# Reshaping a minibinder against an SH3 domain-binding glutamic acid-rich protein

A glycine, with no side chain to cover its backbone, sits in a loop of the SH3 domain-binding glutamic acid-rich protein from Autobranchia. That loop and the charged helices nearby form the target site for a 74-residue minibinder. The structures here are models, so every effect on binding is a prediction too.

Target sequence: MVIKVYISSVTGNSKMRKQQQHVQSTLESFKIDFENIDISCPNNEEDKKFMRANSKTPEGSTVPLPPQIFNEEEYCGDYEDFDLNVEDNLLYEFLKMAPQKKTSEASVTVTGEKPVEEGNENKEESKGEEGGETTE

Starting binder: SNSKKKKEEEEFSEEDEENYDPEGTRMLLNVMLKKYGLPRDFKDRKSIMRVLDIFKDDVFDPDLKYIRKYLLSQ

In silico complex, binder last:
Amino acid sequence: MVIKVYISSVTGNSKMRKQQQHVQSTLESFKIDFENIDISCPNNEEDKKFMRANSKTPEGSTVPLPPQIFNEEEYCGDYEDFDLNVEDNLLYEFLKMAPQKKTSEASVTVTGEKPVEEGNENKEESKGEEGGETTE
Amino acid sequence: SNSKKKKEEEEFSEEDEENYDPEGTRMLLNVMLKKYGLPRDFKDRKSIMRVLDIFKDDVFDPDLKYIRKYLLSQ
Repeated sequence: MVIKVYISSVTGNSKMRKQQQHVQSTLESFKIDFENIDISCPNNEEDKKFMRANSKTPEGSTVPLPPQIFNEEEYCGDYEDFDLNVEDNLLYEFLKMAPQKKTSEASVTVTGEKPVEEGNENKEESKGEEGGETTE
Repeated sequence: SNSKKKKEEEEFSEEDEENYDPEGTRMLLNVMLKKYGLPRDFKDRKSIMRVLDIFKDDVFDPDLKYIRKYLLSQ
């Protein structure tokens, strides 16, 4: 399974360039392997045609705009879709990757940050902490 | 020449001023001129508009406007 990001490395539009970089940087930070397909490269004309035929075209435009994200040949979405799904913690679902077992929507994790709620079996004198021989 | 134009959408918005990259636009122009075998000879507005018409379906939406700005500002 290979995530493919269609980009145009030659553009006069800094917004497009920043969006492409944001997608790439985000995938790197999530440690997701991906390939860049540069449709400005002459050797990739067939890839350019594929992207245009299989990607969403924004309203008001006649052609889809990079970046466009695919999982192999399955369309995932454009930058707007990517950004929204990252914000919603749905990146793996957006990329159509195997389900991530992060049951994190279990708010059950109640914030389970540290249970500041005493209610826990706190009777534990936990005296261990003062004995922790941590000599630094 | 063609006079099919005059759409206000072709004007440079504040977002366009922020996003316009002249250096990247120059590089894109060079790539497109080479792709279509066109000389870098823009002596007047008519020749500029002709080139833009050739590029219009092969570049992405804001880039055509940026190429126009670049060429008209030379």

Each round changes the parent sequence, the best binder so far, and is compared with it.

## D21E

What does a longer acid do at binder loop position 21? Predicted affinity holds steady, and the parent sequence stays. Like Asp21, Glu21 forms a backbone hydrogen bond with target Gly12 and a salt bridge with target Arg17. Added contact with target Ser14 brings no evident benefit.

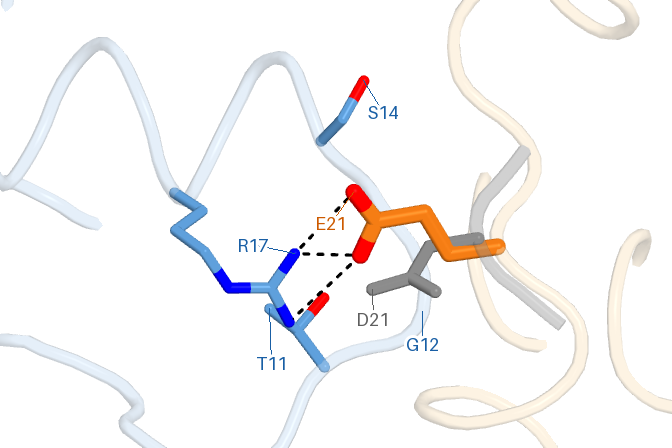
D21E beside target Gly12, Ser14 and Arg17, with the old side chain gray, the new one orange and target residues blue. The close-ups each come from a single predicted structure, whose polar contacts are dashed; the discussion ignores those that don't recur across predictions.

## Y20R

And arginine for the neighboring tyrosine? Y20R ranks about level and is not kept. Either side chain only grazes target Gly12, so this loop position probably contributes little.

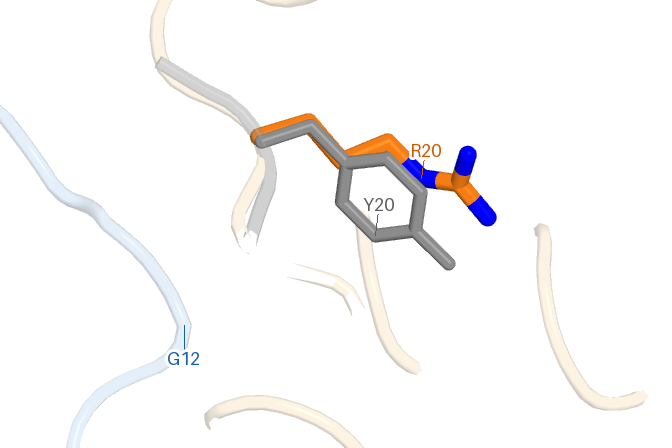
Y20R near target Gly12.

## Y66F

What happens when Tyr66, in the binder's fifth helix, loses its hydroxyl? Predicted affinity increases, and Y66F joins the parent sequence. Both rings lie against target Gly12 and Asn13, while binder Asp61 gains hydrogen bonds to target Thr62. The hydroxyl has no evident partner on the target, so phenylalanine may offer the same packing with less cost in shedding water.

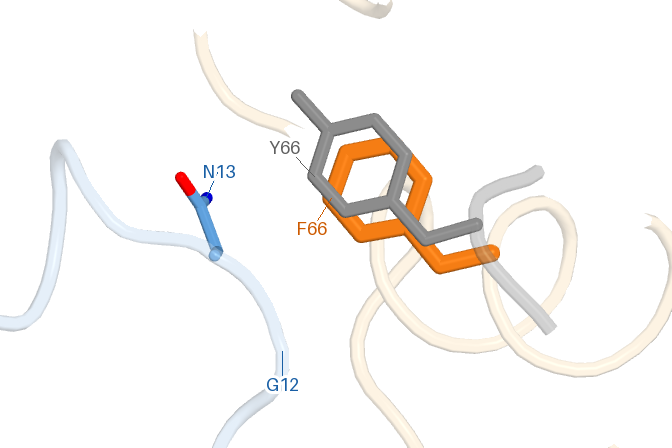
Y66F against target Gly12 and Asn13.

## D63E

How does glutamate fare at position 63 of that helix? It is predicted to diminish binding and is set aside. Asp63 hydrogen-bonds to target Thr11 and the backbone of Gly12 and Asn13. Glu63 loses the Asn13 bond and reaches target Met16. The binder also shifts, breaking the salt bridge from its Glu15 to target Lys15, which may contribute to the loss.

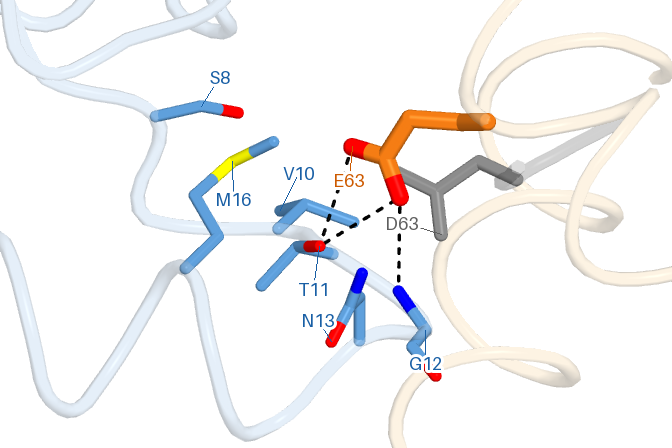
D63E with target Thr11, Gly12, Asn13 and Met16.

## V31M

What about methionine for Val31 in the third helix? Predicted binding is much weaker, so valine stays. Both residues touch target Val10, but the binder moves and its Asp57 loses a backbone hydrogen bond to target Arg52. The longer side chain may be hard to accommodate in this version of the interface.

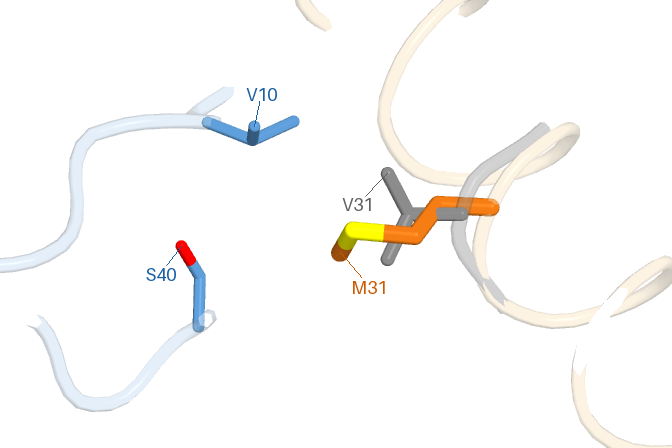
V31M near target Val10 and Ser40.

## K35E

What follows from reversing a charge in the same helix? K35E ranks lower and is dropped. Lys35 forms a salt bridge with target Glu45, though it also lies near target Lys48. Glu35 turns that bridge into an encounter between two acids, a likely source of repulsion.

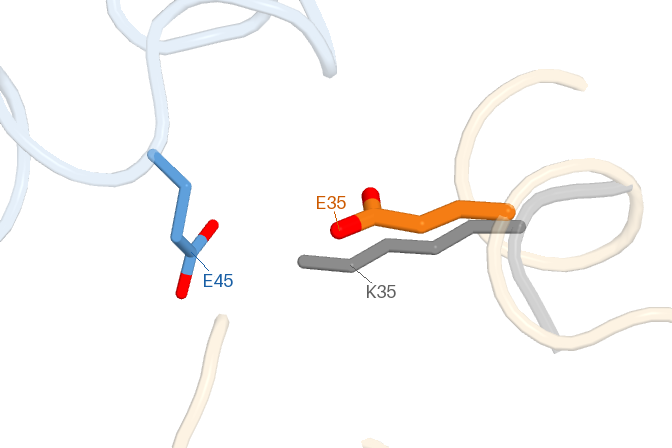
K35E facing target Glu45.

## L28P

How does proline fare in place of Leu28? Predicted affinity decreases sharply, and leucine stays. Leu28 rests against target Val10, whereas the variant cannot be placed reliably. Proline lacks a backbone NH and may distort the third helix as well as remove a hydrophobic contact.

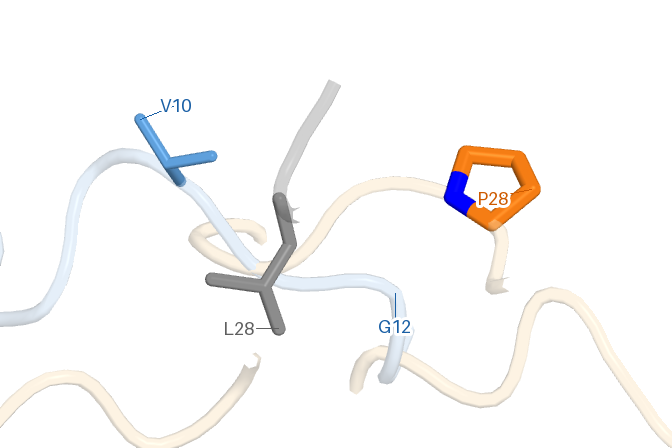
L28P, overlaid on the parent sequence's pose, near target Val10 and Gly12.

## D63A

What if Asp63 is trimmed to alanine? Predicted binding is essentially unchanged, and the parent sequence stands. Ala63 makes no lasting contact, giving up the hydrogen bonds to target Thr11, Gly12 and Asn13. In this background, those bonds may only just repay the cost of taking an acid out of water.

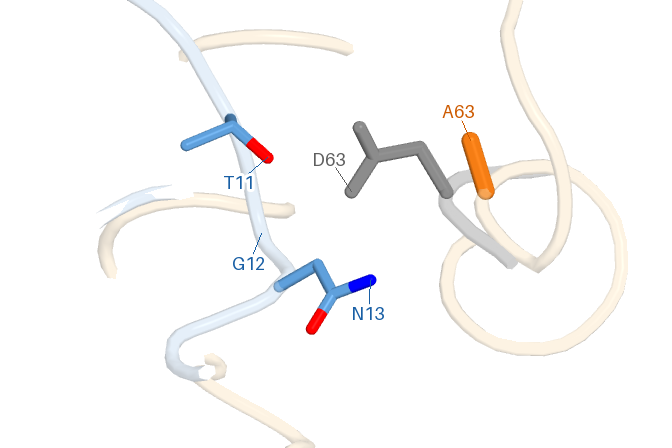
D63A beside target Thr11, Gly12 and Asn13.

## N19Q/Y20R/D63N

What do these three polar changes do together? They are predicted to diminish binding greatly, and none is kept. No dependable pose emerges. In the parent sequence, Asn19 of the second helix hydrogen-bonds to target Ser14, and Asp63 bonds to the glycine loop. Y20R is neutral alone, which casts suspicion on the other two without separating them.

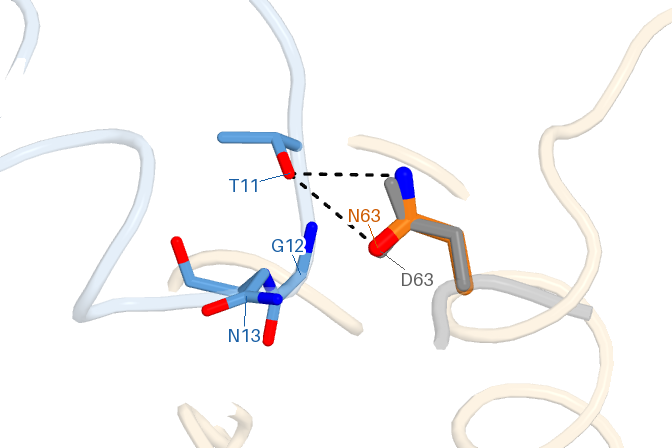
D63N with target Thr11, Gly12 and Asn13.

## V31M/F60D/D63E

What happens when V31M and D63E accompany an aspartate at loop position 60? Predicted affinity increases, and all three enter the parent sequence. Phe60 fills a largely hydrophobic patch that includes target Met16, Ile39, Met51, Val63 and Leu65, while Asp60 touches only Leu65. Met31 now reaches target Ser40 as well as Val10, and Glu63 bonds to target Thr11 and Gly12.

Lost hydrophobic packing would usually hurt, so the contacts do not readily explain the gain. V31M and D63E each rank lower alone. Removing the bulky ring may let them settle differently, but no single change can take the credit.

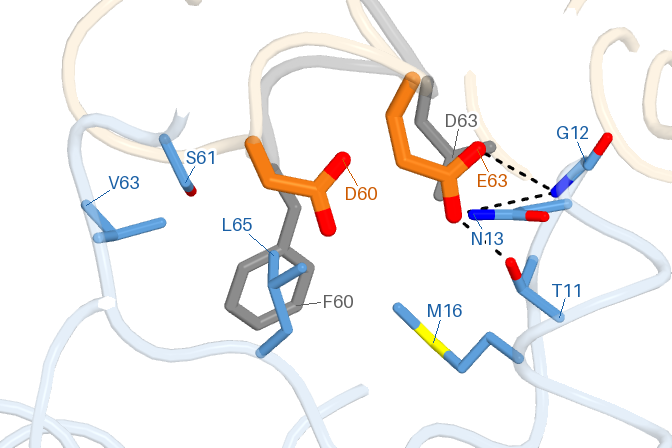
F60D and D63E near target Thr11, Gly12, Met16, Val63 and Leu65.

## E15Q/N19V/F66M

How do two changes in the second helix combine with methionine at 66? The variant ranks far lower and is discarded. Its placement is uncertain, but glutamine cannot form Glu15's salt bridge with target Lys15, valine lacks Asn19's polar side chain beside target Ser14, and methionine lacks the ring that covers target Gly12. Any of these could matter.

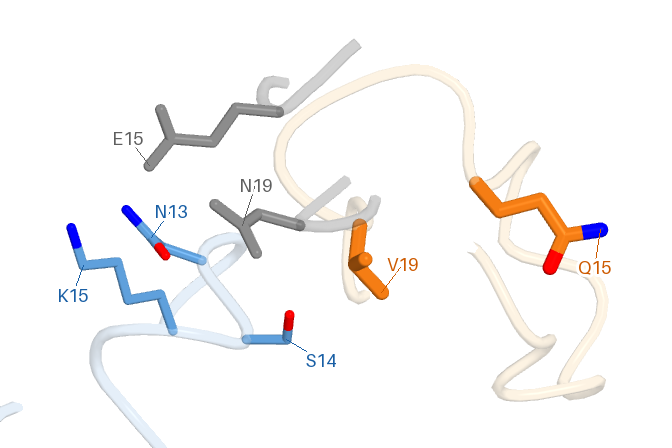
N19V and E15Q near target Ser14 and Lys15.

## P62I

What does isoleucine do for Pro62, early in the fifth helix? It is predicted to boost binding and is carried forward. Proline merely brushes target Asn13, and isoleucine adds a light touch on target Leu65. Extra hydrophobic contact or a freer backbone may help, though such faint contacts leave the cause uncertain.

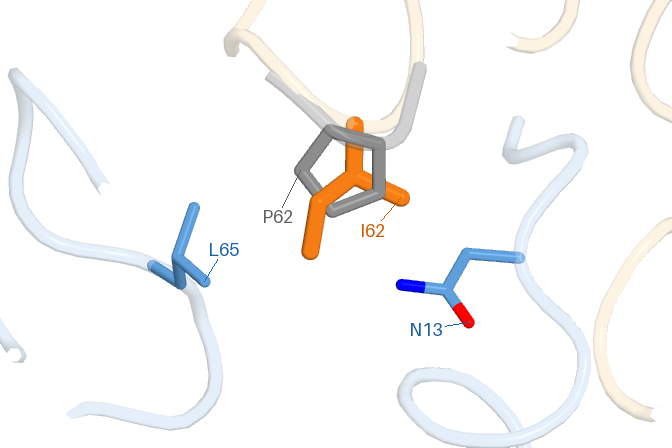
P62I near target Asn13 and Leu65.

## F66Y

What if the hydroxyl returns at position 66? Predicted binding is weaker, so phenylalanine remains. The ring still covers target Gly12 and Asn13, with no hydrogen bond gained. The same preference now appears in two backgrounds, supporting the idea that the hydroxyl is a burden here.

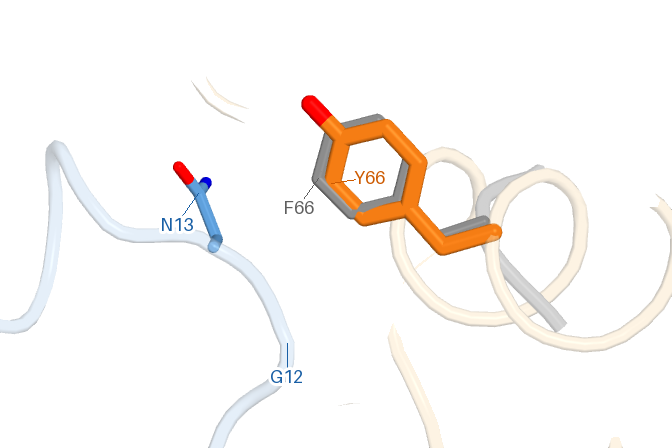
F66Y against target Gly12 and Asn13.

## E15P/K35L/D58Y

What comes of replacing three charged residues at once? Predicted affinity decreases steeply, and the set is dropped. Pro15 loses the salt bridge to target Lys15, and Leu35 trades the bridge to target Glu45 for contact with target Pro42. In the fourth helix, Tyr58 only skims target Lys48 and Arg52, where Asp58 makes backbone hydrogen bonds and a bridge to Lys48. Losing three charge pairs plausibly explains the fall, though their shares are unknown.

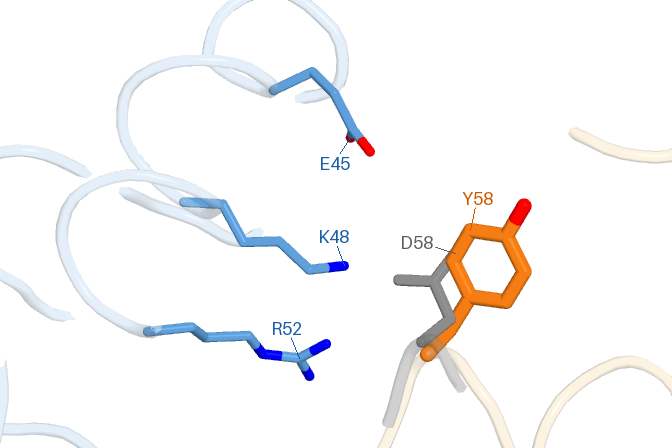
D58Y near target Glu45, Lys48 and Arg52.

## D21F

How does an aromatic ring fare at position 21? D21F ranks much lower and is not adopted. The backbone bond to target Gly12 survives, but Phe21 simply leans on target Asn13, Ser14 and Arg17, with no salt bridge. Binder Asp57 and Asp58 also lose backbone bonds to target Arg52. Since glutamate is tolerated, negative charge seems to be what this position needs.

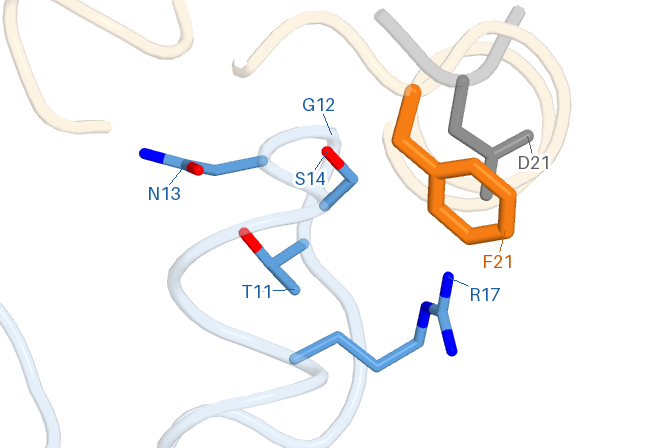
D21F with target Gly12, Asn13, Ser14 and Arg17.

## E63I

What about isoleucine for Glu63? Predicted binding is far weaker, and glutamate stays. Ile63 presses against target Gly12 and Asn13 but cannot reproduce the hydrogen bonds to Thr11 and Gly12. Alanine's earlier neutrality suggests that lost bonds are not the whole story: a bulky nonpolar group may shield the loop's polar atoms from water, or the bonds may matter more in this background.

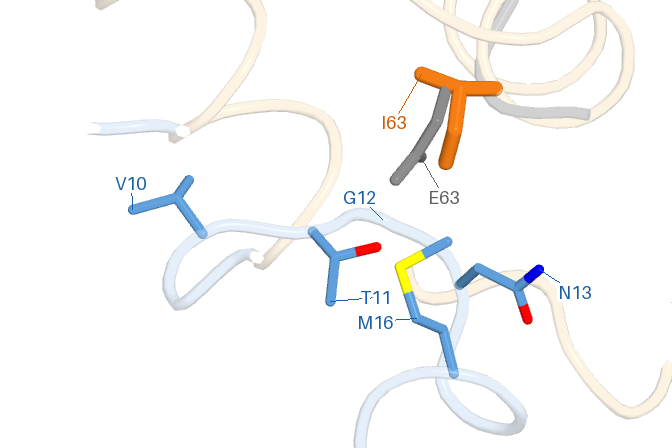
E63I beside target Thr11, Gly12 and Asn13.

## I62L/E63D/R68Y

How do these three changes in the fifth helix combine? They are predicted to diminish binding, leaving the parent sequence in place. Leu62 loses the light contact with target Leu65, Asp63 keeps the bonds to target Thr11 and Gly12, and position 68 has no lasting target contact either way. These small differences do not identify a cause.

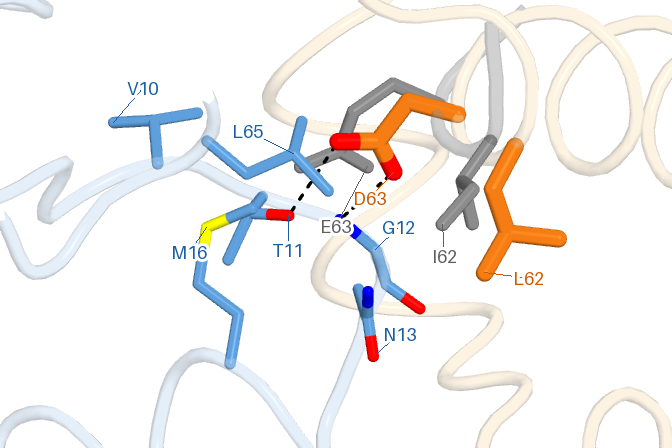
E63D and I62L near target Thr11, Gly12, Asn13 and Leu65.

## The resulting design

The best design carries V31M/F60D/P62I/D63E/Y66F. It ranks far higher than the starting binder, and its interface is modeled with confidence.

Final binder: SNSKKKKEEEEFSEEDEENYDPEGTRMLLNMMLKKYGLPRDFKDRKSIMRVLDIFKDDVDDIELKFIRKYLLSQ

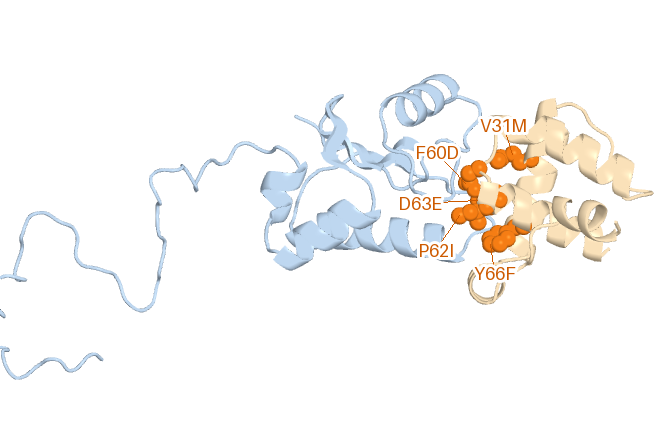
The final complex, with the target pale blue, the binder pale orange and the changed side chains as orange spheres.

## What this target wants

The predictions favor a binder that surrounds the target's Gly12 loop, with phenylalanine at binder position 66, an acid at 21 for target Arg17, and Glu63 bonding to target Thr11 and Gly12. Hydrophobic Leu28 and Met31 cover target Val10, and isoleucine is preferred to proline at 62. Met31, Asp60 and Glu63 are supported only as a set.

Around this center, the models favor keeping Lys35 opposite target Glu45. Binder Glu15, Asn19 and Asp58 meet target Lys15, Ser14 and Lys48 respectively, though they are tested only in combinations. Binder Asp57 and Asp61 add hydrogen bonds to target Arg52 and Thr62.

The predictions argue against proline at binder position 28, glutamate at 35, a hydroxyl on the ring at 66, and bulky nonpolar side chains at 21 or 63.